Substitutions in a minibinder against a yeast ribosomal protein/NADH dehydrogenase domain-containing protein

The surface covered by the binder consisted of helices bearing leucines, isoleucines and several basic side chains, together with a neighbouring β-strand. It belonged to a ribosomal protein/NADH dehydrogenase domain-containing protein from Saccharomycetales, and the sequence used may be one domain of it. Nothing was measured: all structures and outcomes here were computed.

Target sequence: MIKDLAQALPRHNKLLRQITRLNIIAGTPETAFKFGPELKKLEVVIYSKNILAHGAGLKKFWKLNLPTLKFHNDDVDFVVTRVRPTKREDFDKIPLEVRLHQENGKMQKVDCTNKDNESILREVVEMMNAKLVAEKDIPTLYRYEHQKPVAEAEAEAL

Starting binder, 87 residues: MKEERKKYLELRKESLEKKIEVYKLLMKKMPKSMNKKEEIDGVFVENNFGWFAKLLGSIFYKTVGKENLEDLEEDLKEVEKELKELE

The binder's first two helices lay against the target's helices, with its second strand beside the target's strand. At each step, a script made substitutions in the incumbent, the best design so far, and the variant was compared with it.

The first step combined p.Ser15Ile and p.Ser58Arg, and the predicted consequence for complex formation was a gain. In the first helix, Ser15 had only grazed target His12 and Leu15, whereas the larger, nonpolar isoleucine rested against His12. Binder Leu11 also gained contact with target Ala8, Leu9 and His12. Position 58, in the second helix, remained marginal to target Arg21. Improved packing was a plausible cause, although neither substitution was tested alone. Both were carried forward.

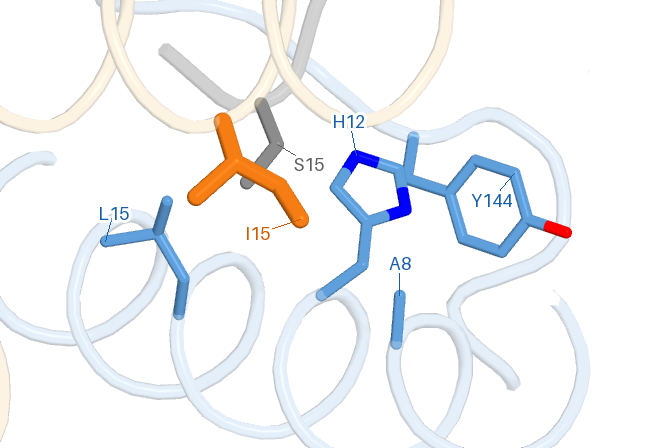
Binder p.Ser15Ile near target Ala8, His12 and Leu15, with the old side chain gray, the new one orange and target residues blue. Dashes in these pictures mark polar contacts in a single prediction; the discussion ignores those that don't recur across predictions.

With p.Leu26Trp and p.Phe52Ile, the binder was predicted to hold the target far less firmly, and no reliable complex emerged. Leu26, in the first helix, had touched target Leu22, while Phe52, in the second, had lain against target Ile25, Pro67, Lys70 and Phe71. Tryptophan may have crowded one site, or isoleucine underfilled the other. Neither was kept.

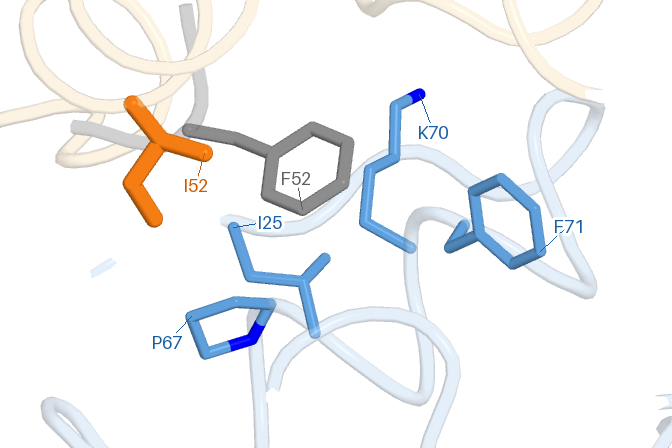
Binder p.Phe52Ile among target Ile25, Pro67, Lys70 and Phe71.

Carrying p.Lys18Glu, the binder was expected to bind better than the incumbent. The first-helix lysine had contacted target Leu15, Leu16, Ile19 and Tyr142. Glutamate retained Leu15 and Ile19 and added a hydrogen bond to target His12. Farther away, binder Phe44 formed a backbone hydrogen bond with target Arg84. Removing a positive charge beside a target helix rich in basic residues may have helped. This variant became the incumbent.

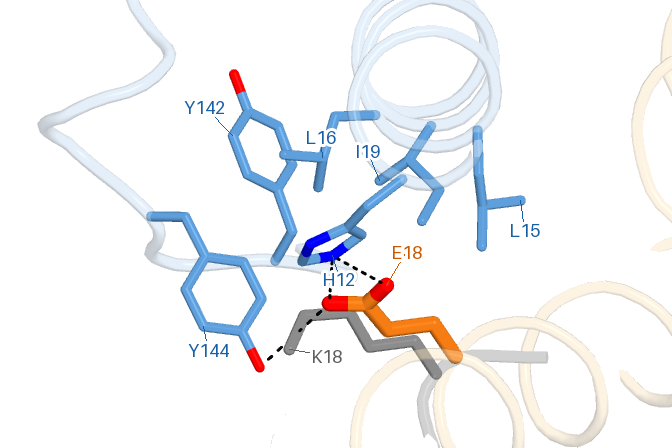
Binder p.Lys18Glu with target His12, Leu15, Leu16, Ile19 and Tyr142.

The computed effect of p.Gly42Asp with p.Asn47Gln was neutral for binding. Loop residue Gly42 had merely brushed target Thr86, and aspartate found no lasting partner. In the second strand, glutamine preserved the asparagine's hydrogen bond to target Thr81 and added some packing there, so either amide apparently served. The incumbent stayed.

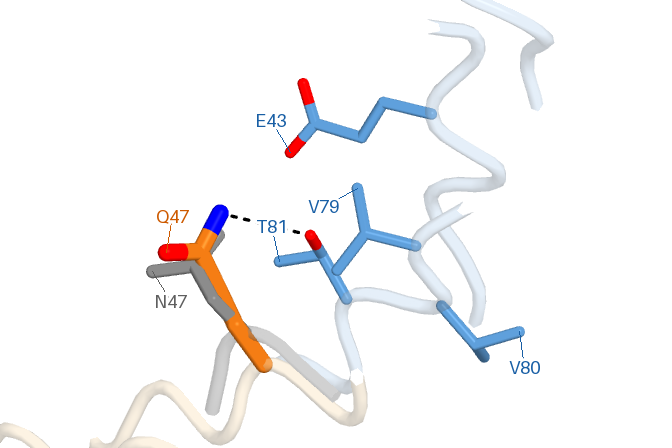
Binder p.Asn47Gln beside target Val79, Val80 and Thr81.

For p.Glu4Asp with p.Phe49Tyr, the prediction was no real difference in complex formation. The shorter acid in the first helix touched target Met1 instead of Ile2. At loop position 49, tyrosine kept the phenylalanine's contact with target Val79, reached Asp77 and hydrogen-bonded to Lys41, as its hydroxyl allows. The extra contacts brought no evident advantage, and the pair was dropped.

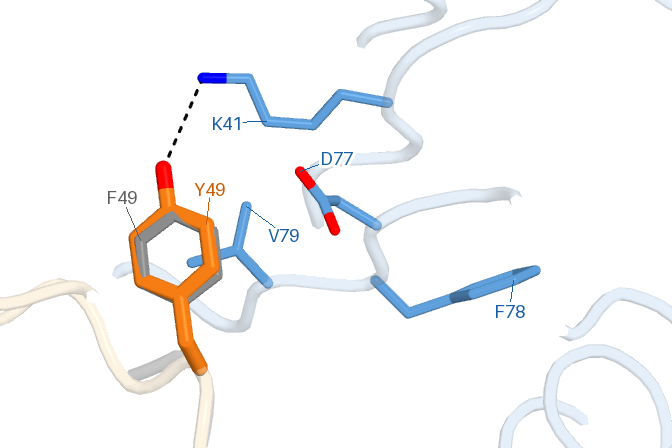
Binder p.Phe49Tyr with target Lys41, Asp77 and Val79.

With p.Leu56Val and p.Ile59Lys, the modelled hold on the target was much weaker, and the binder could not be placed with confidence. Both sites lay in the second helix, where Leu56 had skimmed target Leu22 and Ile25, and Ile59 had rested against Leu22. Lysine would bring charge to a nonpolar contact near target Arg21, though the smaller valine might also have contributed. Both were discarded.

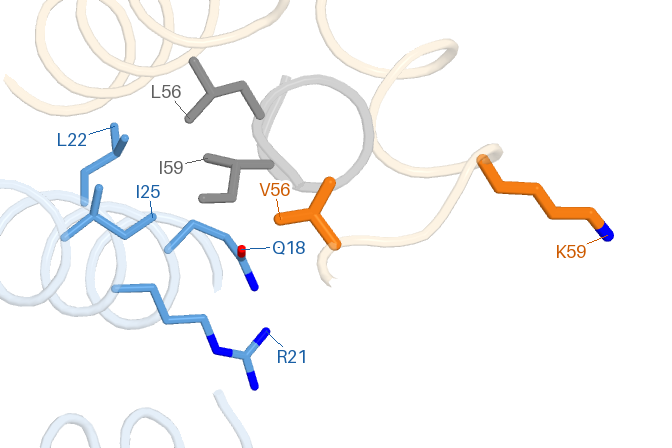
Binder p.Leu56Val and p.Ile59Lys, laid onto the earlier design's pose, near target Arg21, Leu22 and Ile25.

Carrying p.Thr63Val, the binder was predicted to bind much like the incumbent. Valine has nearly the shape of threonine and made the same contacts from the second helix to target Leu15 and Gln18, suggesting that the hydroxyl mattered little. Threonine was retained.

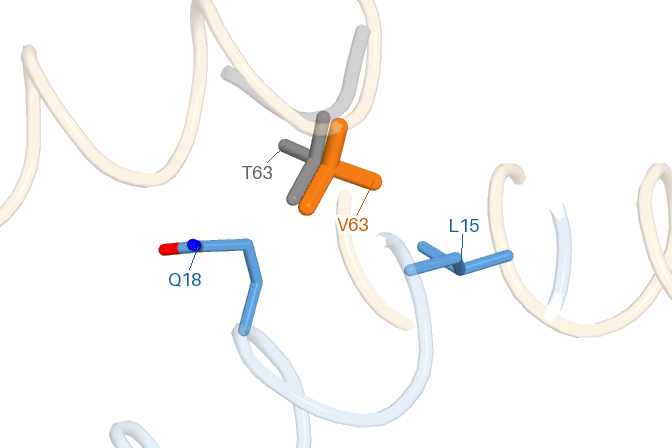
Binder p.Thr63Val beside target Leu15 and Gln18.

The effect of p.Val22Ile with p.Leu26Trp was computed to be strongly unfavorable for binding, with no dependable placement. These residues sat a turn apart in the first helix, Val22 against target Ile19 and Leu22, and Leu26 against that same leucine. Enlarging both may have overfilled a close fit. Tryptophan at 26 had now appeared in two rejected pairs, making it suspect without isolating its effect.

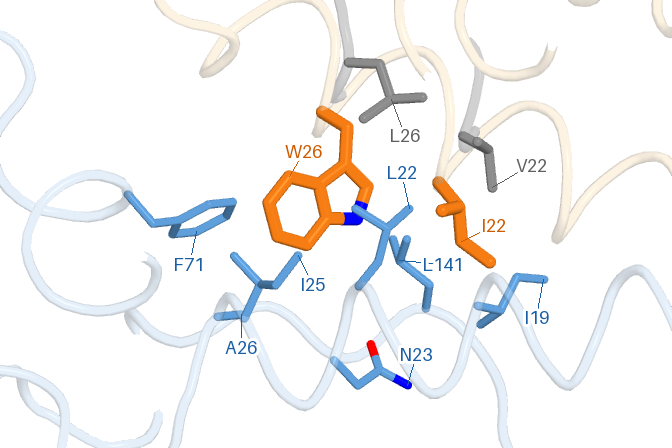
Binder p.Val22Ile and p.Leu26Trp, laid onto the earlier design's pose, near target Ile19, Leu22 and Phe71.

Together, p.Gly42Asp and p.Asn48Asp made little predicted difference to complex formation. Position 42 stayed at the fringe of target Thr86. In the second strand, Asn48 had touched target Val80 and shared a backbone hydrogen bond with it, while aspartate only grazed target Phe78. The contacts did not explain why that loss cost so little. The incumbent was unchanged.

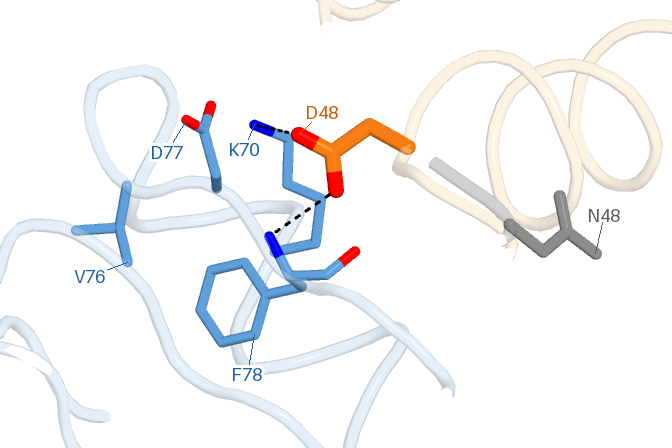
Binder p.Asn48Asp near target Lys70, Asp77 and Phe78, with the old binder laid onto the new pose.

With p.Val45Ile, the binder was expected to hold the target about as firmly. Both β-branched side chains suit a strand, and both made only glancing contact with target Thr81 and Arg82. The added carbon seemed to find nothing to fill, and valine stayed.

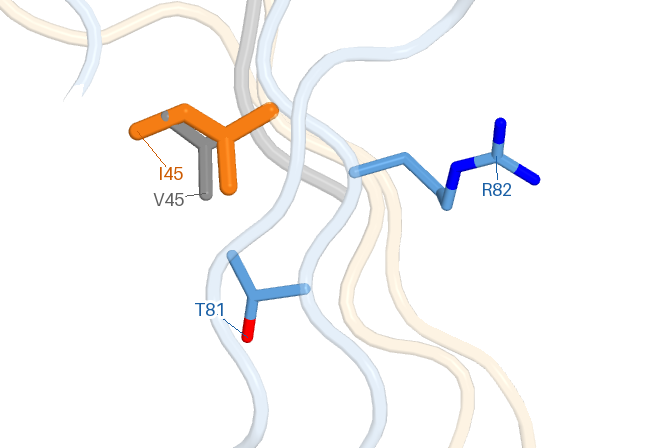
Binder p.Val45Ile beside target Thr81 and Arg82.

Carrying p.Val45Ile and p.Phe49Asn, the binder again matched the incumbent in predicted binding. Position 45 remained peripheral. Asparagine gave up the phenylalanine's packing against target Val79 for a hydrogen bond to target Asp77, so the loop apparently did not need an aromatic ring. Neither substitution was adopted.

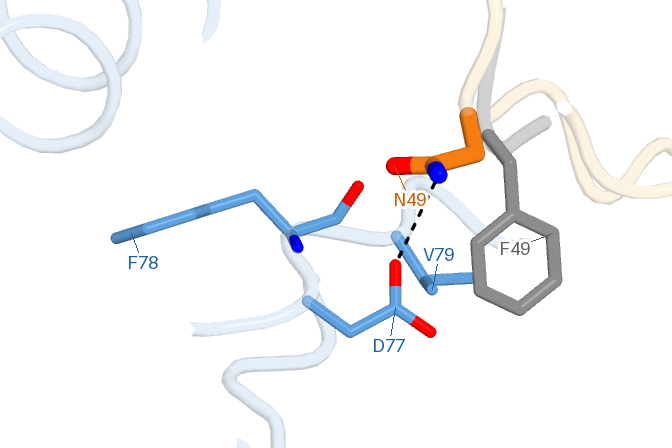
Binder p.Phe49Asn with target Asp77, Phe78 and Val79.

The modelled effect of p.Ile59Thr was highly unfavorable for binding, leaving no credible complex. Threonine kept the β-branching but offered a smaller, more polar surface where isoleucine had met target Leu22. This single substitution, consistent with the earlier lysine variant, suggested that position 59 needed a substantial hydrophobic side chain. Isoleucine was retained.

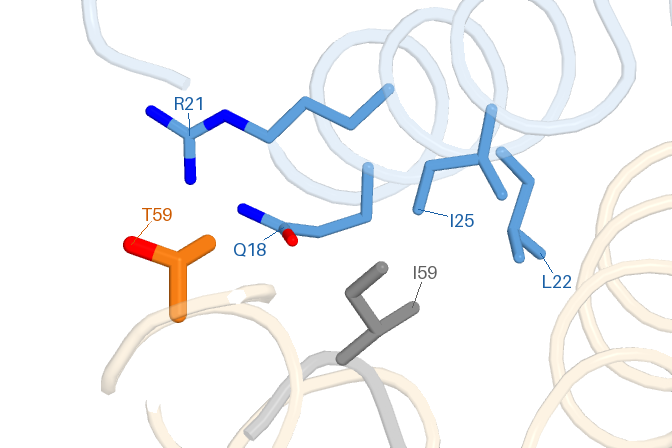
Binder p.Ile59Thr, laid onto the earlier design's pose, near target Gln18, Arg21 and Leu22.

For p.Val22Phe with p.Trp51Asp, the predicted consequence for complex formation was a large loss, and the binder's position became uncertain. Trp51, in the second helix, had spanned target Leu66, Pro67, Lys70 and Phe78 and hydrogen-bonded to the Phe78 backbone. A small acid could hardly replace that surface, and phenylalanine may have been too bulky beside target Ile19 and Leu22. Either could have been responsible, and both were rejected.

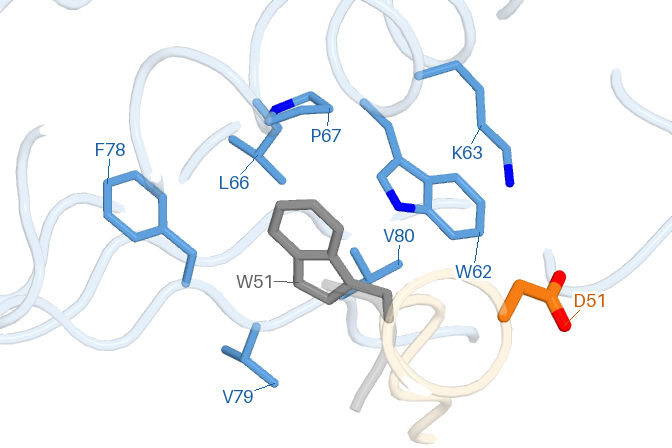
Binder p.Trp51Asp, laid onto the earlier design's pose, near target Leu66, Pro67 and Phe78.

With p.Phe44Gln and p.Lys62Asp, the binder was computed to hold the target less firmly. In the second strand, Phe44 had both leaned on target Arg84 and bonded to its backbone. Glutamine lost that packing and bonded to the backbone of target Arg82 instead. In the second helix, aspartate kept contact with target Gln18 and removed the like-charge pairing of Lys62 with target Arg21. Altered strand pairing may have outweighed any electrostatic relief. The incumbent stood.

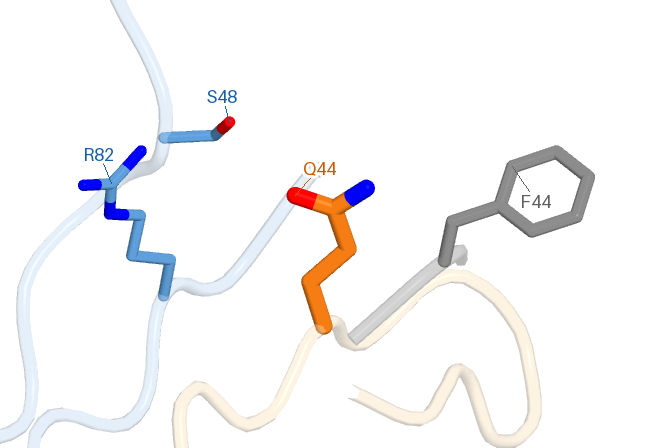
Binder p.Phe44Gln with target Ser48 and Arg82, with the old binder laid onto the new pose.

Carrying p.Glu18Trp, the binder was predicted to bind about as well as the incumbent. Tryptophan exchanged the hydrogen bond to target His12 for broad contact with His12, Leu15, Leu16, Ile19 and Arg143, plus a hydrogen bond to the target's Leu141 backbone. Binder Lys19, Val22 and Leu25 each lost a contact, perhaps offsetting this. Glutamate was kept, though its earlier benefit may have owed more to removing lysine than to a particular bond.

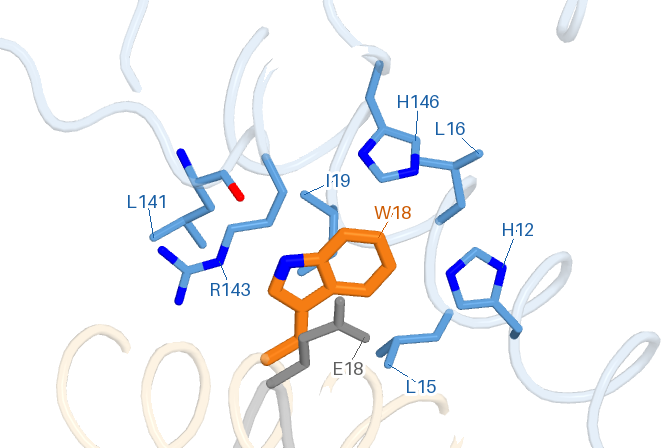
Binder p.Glu18Trp among target His12, Leu15, Leu16, Ile19, Leu141 and Arg143.

The computed effect of p.Met27Lys with p.Asn48Asp was favorable for binding. Neither methionine nor lysine at first-helix position 27 kept in contact with the target. Asp48 lost the packing against target Val80 but this time preserved the backbone hydrogen bond. The contacts did not account for the gain, and p.Asn48Asp had been neutral in another pairing, so neither substitution could be credited alone. Both were carried forward.

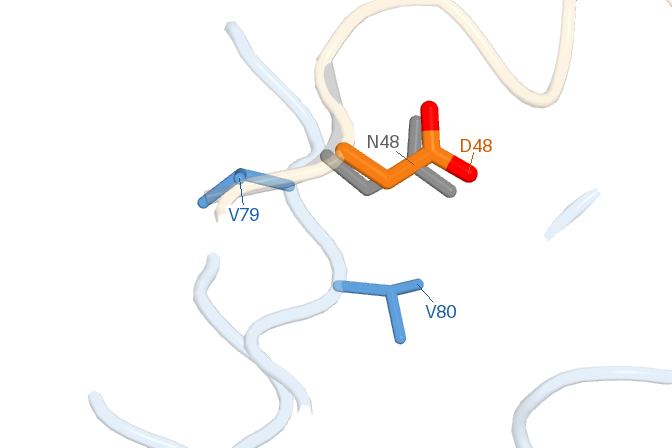
Binder p.Asn48Asp beside target Val79 and Val80.

That variant was the best overall, combining p.Ser15Ile, p.Lys18Glu, p.Met27Lys, p.Asn48Asp and p.Ser58Arg. It was predicted to bind far better than the starting design, with a confidently modelled interface.

Final binder: MKEERKKYLELRKEILEEKIEVYKLLKKKMPKSMNKKEEIDGVFVENDFGWFAKLLGRIFYKTVGKENLEDLEEDLKEVEKELKELE

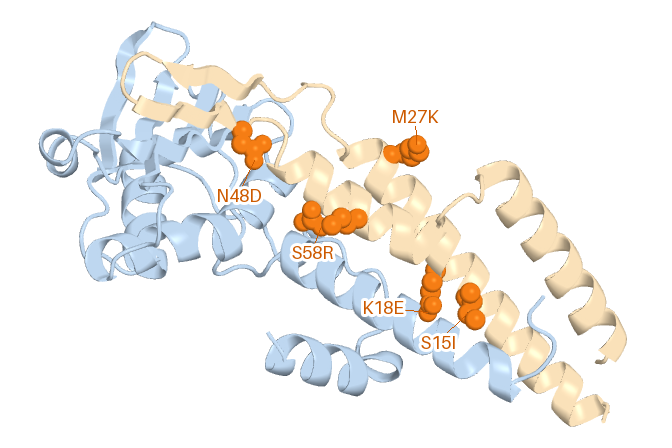
The final complex, with the target pale blue, the binder pale orange and side chains differing from the start as orange spheres.

The predictions favored a closely fitted hydrophobic core, with binder Val22, Leu26 and Ile59 around target Leu22, and the aromatic rings of binder Trp51 and Phe52 by target Pro67 and Lys70. They argued most directly against polarity at 59. Added bulk at 22 or 26 and smaller side chains at 51 or 52 also looked best avoided, although these were tested only in pairs.

Near target His12, the predictions favored glutamate or tryptophan over lysine at binder position 18, and the best design had nonpolar residues at 11 and 15. It also kept a salt bridge from binder Lys29 to target Asp74, and backbone pairing from binder Phe44, Glu46 and Asp48 to target Arg84, Arg82 and Val80, with the ring at 44 probably worth preserving. Binder positions 4, 42, 45, 47, 49 and 63 tolerated the substitutions tried, and extra contacts there brought no predicted gain.